# Antibody variants against a Phage-Barnase-EndoU-ColicinE5/D-RelE like nuclease 2 domain-containing protein

Target sequence: MIALSRNGITIRLPDERWEHIVERHTILADKQQFVLDTLSKPDRILAGNEGALMALRELEPDRWLVVVYREENEDGFVITAFPTRRINSLNRRQQLWP

Starting Fv, numbered sequentially along each chain: VH: QVQLQESGPGLVKPSETLSLTCTVSGFSVSSGQYHWVRQAPGKGLEWLGVIMALGITTYNTPFTSRLTISVDTSKNQFSLKLSSVTAADTAVYYCARNGVFSIDHWGQGTLVTVSS VL: EIVLTQSPDFQSVTPKEKVTITCRASQSVKRALHWYQQKPDQSPKLLIKHASTLESGIPSRFSGSGSGTDFTLTINSLEAEDAATYYCQQNDEFIYTFGQGTKLEIK

Here is the predicted structure of the unmutated complex.
Amino acid sequence: MIALSRNGITIRLPDERWEHIVERHTILADKQQFVLDTLSKPDRILAGNEGALMALRELEPDRWLVVVYREENEDGFVITAFPTRRINSLNRRQQLWP
Amino acid sequence: QVQLQESGPGLVKPSETLSLTCTVSGFSVSSGQYHWVRQAPGKGLEWLGVIMALGITTYNTPFTSRLTISVDTSKNQFSLKLSSVTAADTAVYYCARNGVFSIDHWGQGTLVTVSS
Amino acid sequence: EIVLTQSPDFQSVTPKEKVTITCRASQSVKRALHWYQQKPDQSPKLLIKHASTLESGIPSRFSGSGSGTDFTLTINSLEAEDAATYYCQQNDEFIYTFGQGTKLEIK
Repeated sequence: MIALSRNGITIRLPDERWEHIVERHTILADKQQFVLDTLSKPDRILAGNEGALMALRELEPDRWLVVVYREENEDGFVITAFPTRRINSLNRRQQLWP
Repeated sequence: QVQLQESGPGLVKPSETLSLTCTVSGFSVSSGQYHWVRQAPGKGLEWLGVIMALGITTYNTPFTSRLTISVDTSKNQFSLKLSSVTAADTAVYYCARNGVFSIDHWGQGTLVTVSS
Repeated sequence: EIVLTQSPDFQSVTPKEKVTITCRASQSVKRALHWYQQKPDQSPKLLIKHASTLESGIPSRFSGSGSGTDFTLTINSLEAEDAATYYCQQNDEFIYTFGQGTKLEIK
């Protein structure tokens, strides 16, 4: 599976990676398209650890989807994705977009 | 180290097709967003369109019927074609790159005059 | 389409004065609003990205503020080389737009 990031870079989400994400976060099982849409149309992008990027989009009131991904020169890939209600810890990170 | 350079004819006759090429160095043309922006004499900047990964394009609404942006990965170039030009298409044409959430690199610009 | 409206269109200014330029968006662009400087016969140059982040190599007399629909570029203590046209630009949508420009001249 593929989505374009806000930087116009192809971000891959391999089936093996998707299965692993759903195993850990079963509420995402029917939300694959929302995960891809979060990469292309996030509410915010935050700095992650070790050069990773965190795309955030509100999933429902008081719950956000976080997609952790990495960009390389010509392409990138999803590291993981998870829902969270803990916005305060995310708000401490550097915001990169918008 | 990233550089963009526009090339093409400086004079185009009315009703013909304006054709420009931008040569990219320092980055792969497959990485990031590559834009065309123009500026008529004495006027402001006008965004024309963008090409991204997989050849995906978005064009400014007035240009959707006349504008084509394409990429040649073997030459590390992207191109603009604007059909059926008139004097209103006389402008300086810029190519530009958005690599990190904003347009951060611009070509020098090339003047194209549409005249009989 | 998101329309960006700048004010003023033109301003004649004296060196060392403070200059304020505004940009109003027709709908919220959050902080996806950037400022460019263009000197005569030159390409545009990025000054401020994401409403308020100063681009590397830009003098600290330039600053930006705002979010949503109302944005401001400020030049504290204007210098002669700041005579230029200034543009705001948004990329919150797939279709980018520029403001009409604000021309600053030195008196």

All structures and changes in binding described here are computed predictions, not measurements.

## 1. Light-chain Lys30

If light-chain lysine 30 is mutated to leucine, binding is predicted to be poorer. CDR-L1 loses a positive charge, but neither the starting Fv nor the mutant can be placed reliably on the target, so contacts offer no explanation.

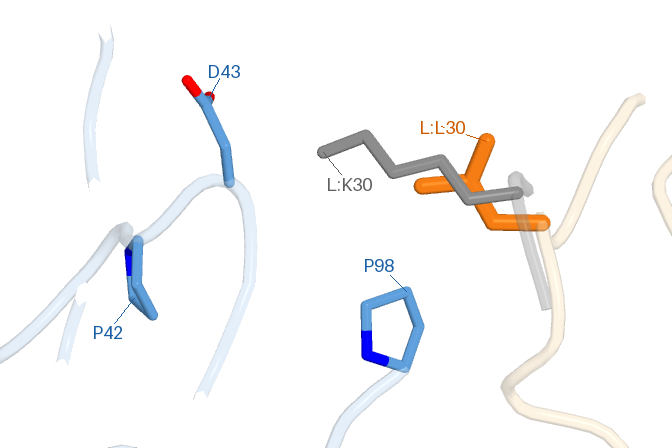
Light-chain lysine 30 (gray) to leucine (orange), with target Pro42, Asp43 and Pro98 (blue). Here and below, any dashes link polar atoms that lie close in one sampled model; the text counts only contacts that most of the models share.

## 2. Heavy-chain Val100

For the heavy-chain valine 100 to asparagine mutant, predicted affinity improves greatly, and it becomes the parent. The complex now has a defined pose, although this CDR-H3 residue only grazes target Asn7. The polar amide may act indirectly, by favoring a suitable loop shape.

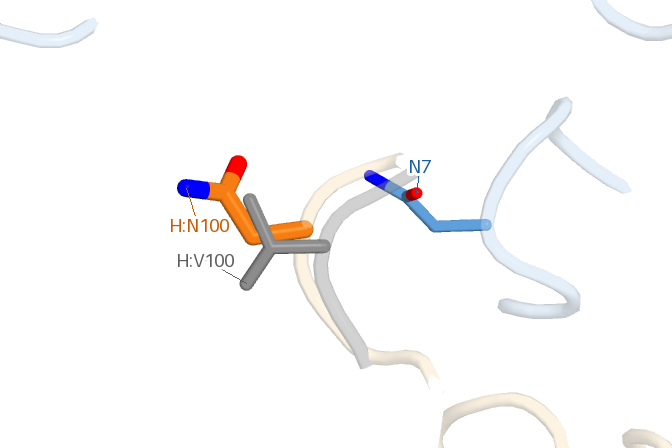
Heavy-chain valine 100 to asparagine, with target Asn7.

## 3. Heavy-chain Gly32

If we mutate heavy-chain glycine 32 to asparagine, we expect much looser binding. The CDR-H1 glycine lies lightly against target Asn7, Gly8 and Ile9, whereas the mutant has no reliable pose. There may be little room here for a side chain.

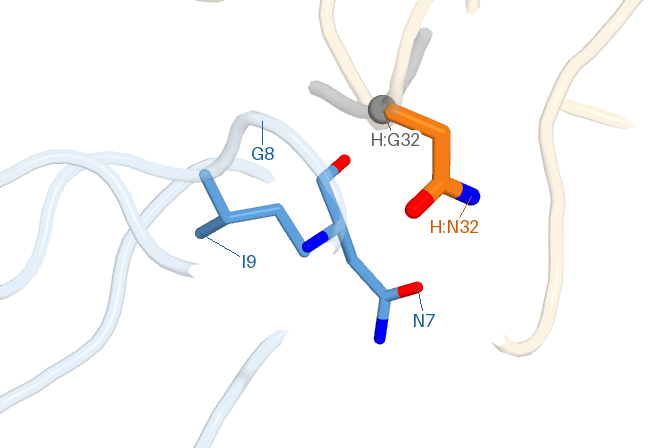
Heavy-chain glycine 32 to asparagine, with target Asn7, Gly8 and Ile9.

## 4. Heavy-chain Phe101 and light-chain Asp92

Modelled with the target, the mutant combining heavy-chain phenylalanine 101 to serine and light-chain aspartate 92 to serine seems a much weaker binder. In the parent, the CDR-H3 ring rests against target Arg6, Asn7, Ile45, Leu96 and Trp97, and the CDR-L3 aspartate's backbone hydrogen-bonds to Arg6. The mutant's pose is uncertain. Losing the ring is a plausible cause, but neither mutation is tested alone.

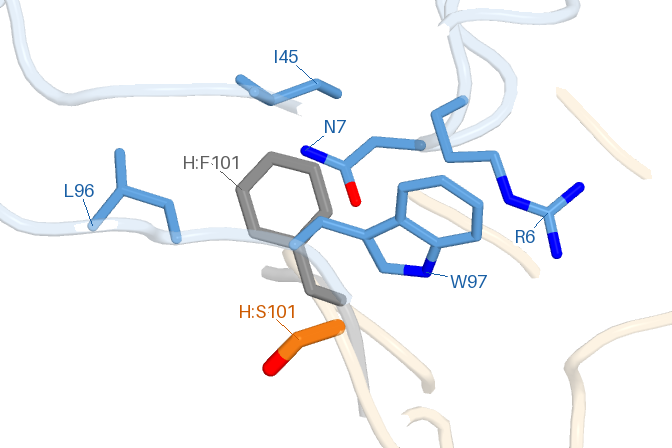
Heavy-chain phenylalanine 101 to serine, overlaid on the parent's pose, with target Arg6, Ile45 and Trp97.

## 5. Heavy-chain Gln33

If heavy-chain glutamine 33 is mutated to serine, binding is expected to be poorer. The CDR-H1 glutamine hydrogen-bonds to the backbone of target Arg6 and packs against Asn7. Serine, probably too short for either role, only brushes target Asn7 and Gly8.

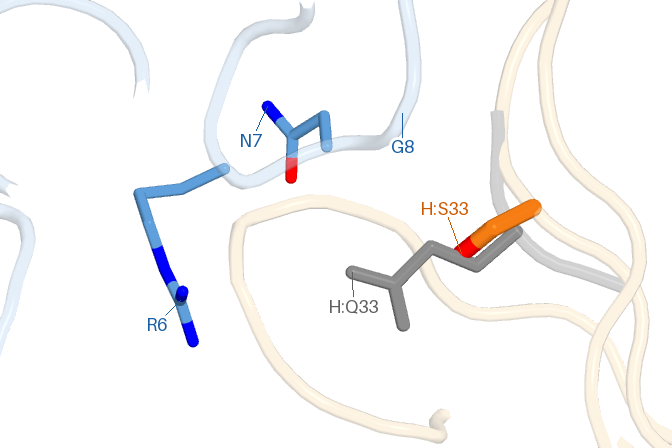
Heavy-chain glutamine 33 to serine, with target Arg6, Asn7 and Gly8.

## 6. Heavy-chain Met52

For the heavy-chain methionine 52 to tyrosine mutant, computed affinity declines sharply. The flexible CDR-H2 methionine fits against target Leu4 and Gly8. Tyrosine yields no dependable pose, perhaps because its rigid ring cannot follow that surface.

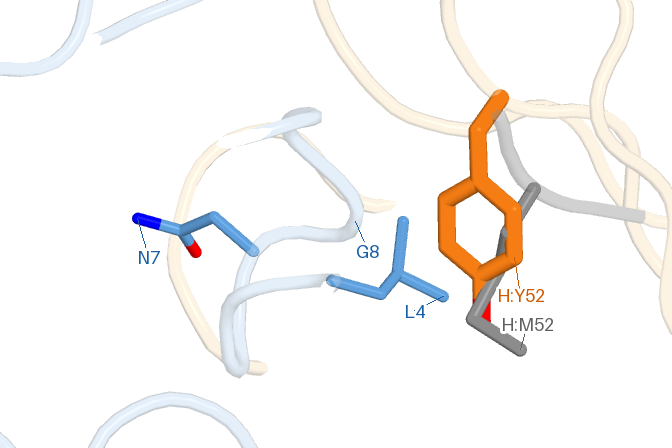
Heavy-chain methionine 52 to tyrosine, with target Leu4, Asn7 and Gly8.

## 7. Heavy-chain Ser28 and light-chain Asp92

If we mutate heavy-chain serine 28 to histidine and light-chain aspartate 92 to leucine, we expect tighter binding. In CDR-H1, histidine trades serine's hydrogen bond with target Glu74 for packing against it. Leucine keeps the backbone bond to target Arg6 and adds contact with Trp97, a suitable partner for a nonpolar side chain. Either mutation could be responsible, and both are carried forward.

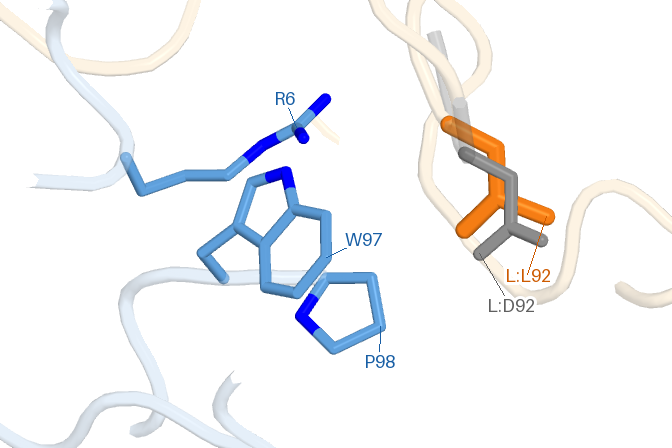
Light-chain aspartate 92 to leucine, with target Arg6, Trp97 and Pro98.

## 8. Heavy-chain Gln33

The heavy-chain glutamine 33 to aspartate mutant, modelled in complex, appears a far weaker binder. Hydrogen bonds to the backbone of target Arg6 and Asn7 give way to glancing contacts. Aspartate is shorter and its charged side chain cannot donate a hydrogen bond, which may explain the loss.

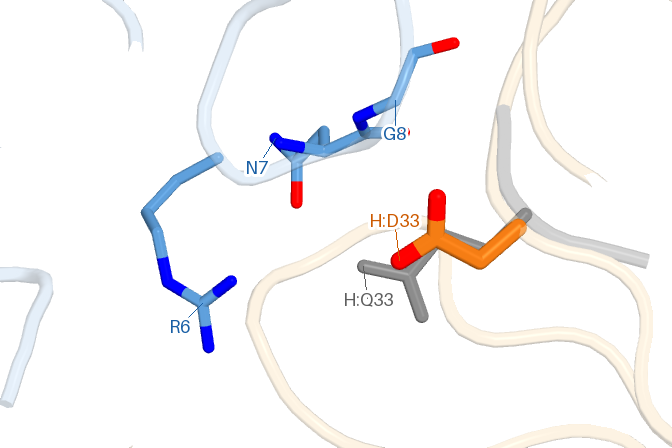
Heavy-chain glutamine 33 to aspartate, with target Arg6, Asn7 and Gly8.

## 9. Heavy-chain Gly32 and Asn100

If heavy-chain glycine 32 is mutated to tyrosine and heavy-chain asparagine 100 to aspartate, binding is predicted to be much poorer. Both original residues skim target Asn7, and the mutant cannot be placed with confidence. The added bulk, the new charge or both may be responsible.

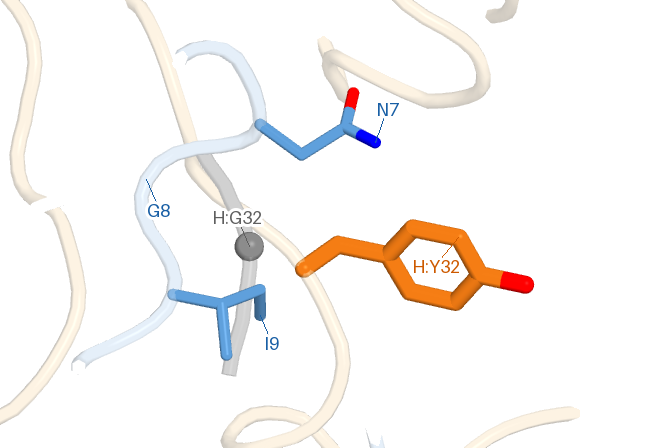
Heavy-chain glycine 32 to tyrosine, with target Asn7, Gly8 and Ile9.

## 10. Heavy-chain Ala53

For the heavy-chain alanine 53 to methionine mutant, predicted affinity falls steeply. The CDR-H2 alanine touches target Ile9 and pairs backbone to backbone with Gly8. Methionine also reaches target Thr10, Glu74 and Asp75, but the pairing disappears, as does that of heavy-chain Gln33 with target Asn7. Extra packing apparently cannot replace these hydrogen bonds.

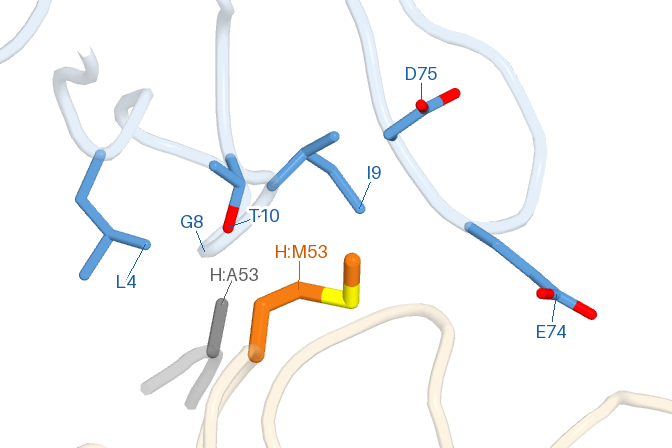
Heavy-chain alanine 53 to methionine, with target Gly8, Ile9, Thr10, Glu74 and Asp75.

## 11. Heavy-chain Asn98 and light-chain Glu93

If we mutate heavy-chain asparagine 98 to leucine and light-chain glutamate 93 to aspartate, we expect roughly steady binding. The CDR-H3 leucine meets target Asn7 more fully than asparagine does, while either CDR-L3 acid only grazes target Arg6. Neither mutation is retained.

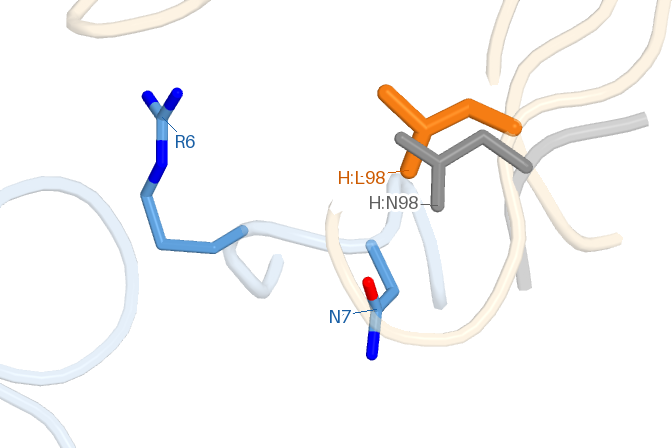
Heavy-chain asparagine 98 to leucine, with target Arg6 and Asn7.

## 12. Heavy-chain Gly26

As modelled, the heavy-chain glycine 26 to leucine mutant seems little different as a binder. Neither residue makes persistent target contact from this CDR-H1 position, and the parent keeps its glycine.

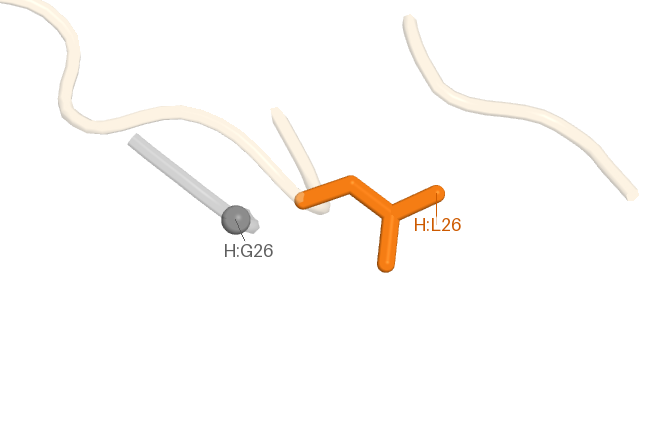
Heavy-chain glycine 26 to leucine, with no target residue close enough to draw.

## 13. Light-chain Ile95

If light-chain isoleucine 95 is mutated to proline, binding is predicted to be better, and this mutant becomes the parent. Neither residue steadily contacts the target, so proline may act by shaping CDR-L3. Light-chain Leu92 now reaches target Pro98, heavy-chain Phe101 reaches target Leu53, and the heavy-chain Gly26 backbone hydrogen-bonds to target Asn73. Light-chain Phe94 gives up its packing against target Arg6.

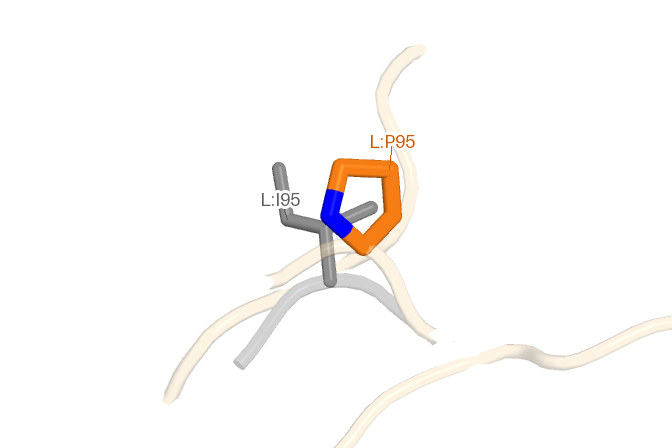
Light-chain isoleucine 95 to proline, with no target residue close enough to draw.

## 14. Heavy-chain Gly32

For heavy-chain glycine 32 to asparagine in the current parent, computed affinity declines. The asparagine's backbone pairs with target Gly8, and hydrogen bonds form elsewhere to target Arg6, Asn7 and Glu74. However, heavy-chain Gly26, Phe27 and His28 lose their hold on target Asn73, which seems to outweigh those gains.

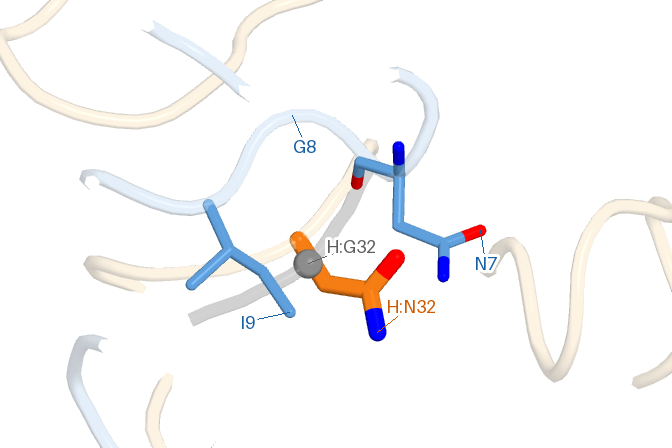
Heavy-chain glycine 32 to asparagine, with target Asn7, Gly8 and Ile9.

## 15. Heavy-chain Gln33

If we mutate heavy-chain glutamine 33 to asparagine, we expect far looser binding. Packing against target Asn7 survives, but the hydrogen bonds to Arg6 and Asn7 do not. CDR-H1 also loses bonds to target Glu72 and Asn73 while gaining one to Glu74. Since the amide is preserved, glutamine's length probably matters.

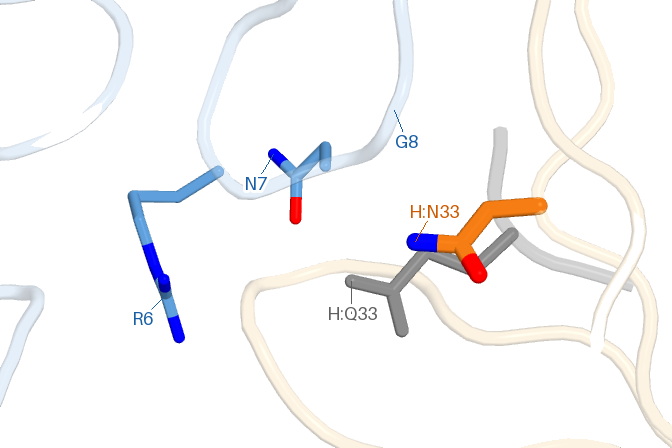
Heavy-chain glutamine 33 to asparagine, with target Arg6, Asn7 and Gly8.

## 16. Heavy-chain Ser31 and Gly32

Modelled in complex, the mutant combining heavy-chain serine 31 to asparagine and heavy-chain glycine 32 to leucine appears a much weaker binder. Both new side chains press against target Ile9, but CDR-H1 loses hydrogen bonds to target Glu72 and Asn73, including those from serine. The larger residues may displace the loop, though their effects cannot be separated.

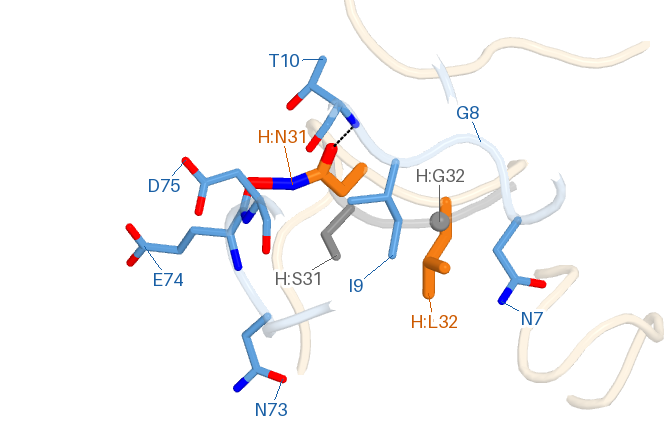
Heavy-chain serine 31 to asparagine and glycine 32 to leucine, with target Asn7, Ile9, Asn73 and Glu74.

## 17. Heavy-chain Gly32

If heavy-chain glycine 32 is mutated to glutamine, binding is expected to be far poorer. Glutamine settles against target Ile9, but CDR-H1 again loses hydrogen bonds to target Glu72 and Asn73. A side chain here seems incompatible with the loop's preferred placement.

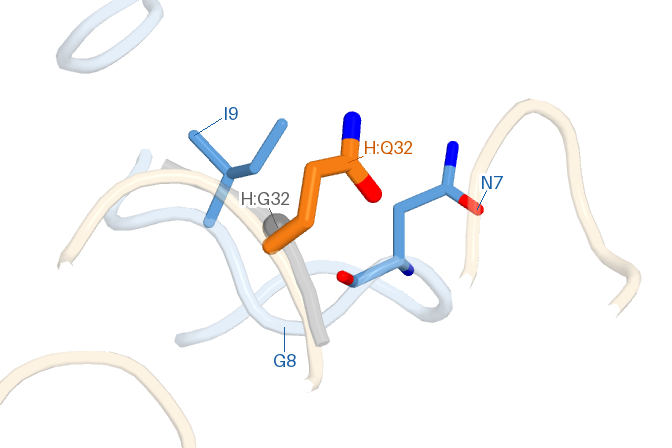
Heavy-chain glycine 32 to glutamine, with target Asn7, Gly8 and Ile9.

## 18. Heavy-chain Leu54 and Phe101

For heavy-chain leucine 54 to glycine together with heavy-chain phenylalanine 101 to methionine, predicted affinity declines greatly. Glycine forfeits the CDR-H2 contact with target Ile2. Methionine still meets target Asn7, Ile45 and Trp97, but no longer covers Arg6, Leu53 or Leu96. Either loss could contribute, as could CDR-H1 hydrogen bonds that also disappear.

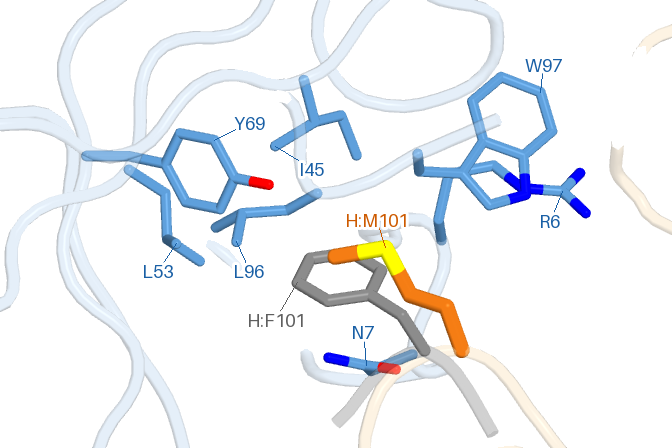
Heavy-chain phenylalanine 101 to methionine, with target Arg6, Ile45, Leu53, Leu96 and Trp97.

## The best design and what the target favors

The best design combines heavy-chain serine 28 to histidine and valine 100 to asparagine with light-chain aspartate 92 to leucine and isoleucine 95 to proline. It has a confidently modelled interface and is predicted to bind far better than the starting Fv.

Its sequence: VH: QVQLQESGPGLVKPSETLSLTCTVSGFHVSSGQYHWVRQAPGKGLEWLGVIMALGITTYNTPFTSRLTISVDTSKNQFSLKLSSVTAADTAVYYCARNGNFSIDHWGQGTLVTVSS VL: EIVLTQSPDFQSVTPKEKVTITCRASQSVKRALHWYQQKPDQSPKLLIKHASTLESGIPSRFSGSGSGTDFTLTINSLEAEDAATYYCQQNLEFPYTFGQGTKLEIK

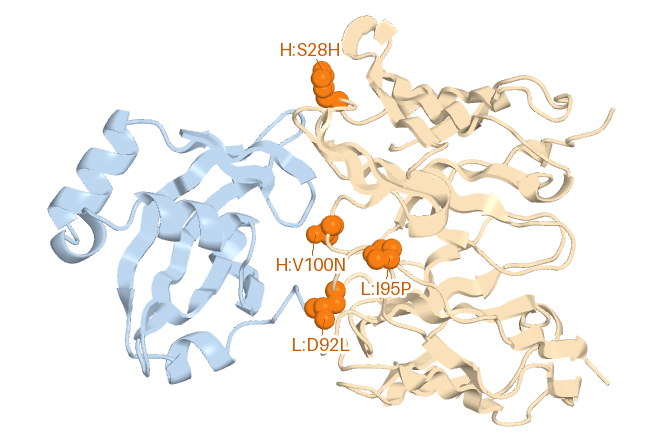
The whole complex, with the target pale blue, the Fv pale orange and side chains that differ from the start as orange spheres.

The predictions favor a binder that hydrogen-bonds closely along target Arg6 to Gly8 while CDR-H1 holds the Glu72 to Glu74 loop. On the heavy chain, they prefer glutamine's long amide at 33, glycine at 32 and a small alanine at 53, with His28 and Ser31 facing that target loop. Nonpolar heavy-chain residues supply the packing: flexible Met52, with Leu54 and Ile56, covers target Ile2 and Leu4, and aromatic Phe101 spans target Ile45, Leu53, Leu96 and Trp97.

On the light chain, the favored design sets nonpolar Leu92 against target Trp97 and Pro98, with His50 hydrogen-bonding to the nearby target backbone. Heavy-chain Asn100 and light-chain Pro95 are preferred despite little or no direct contact, probably for loop shape. The predictions disfavor enlarging heavy-chain positions 32 or 53, shortening 33 or placing tyrosine at 52. They also caution against replacing heavy-chain Phe101, although that evidence comes only from double mutants.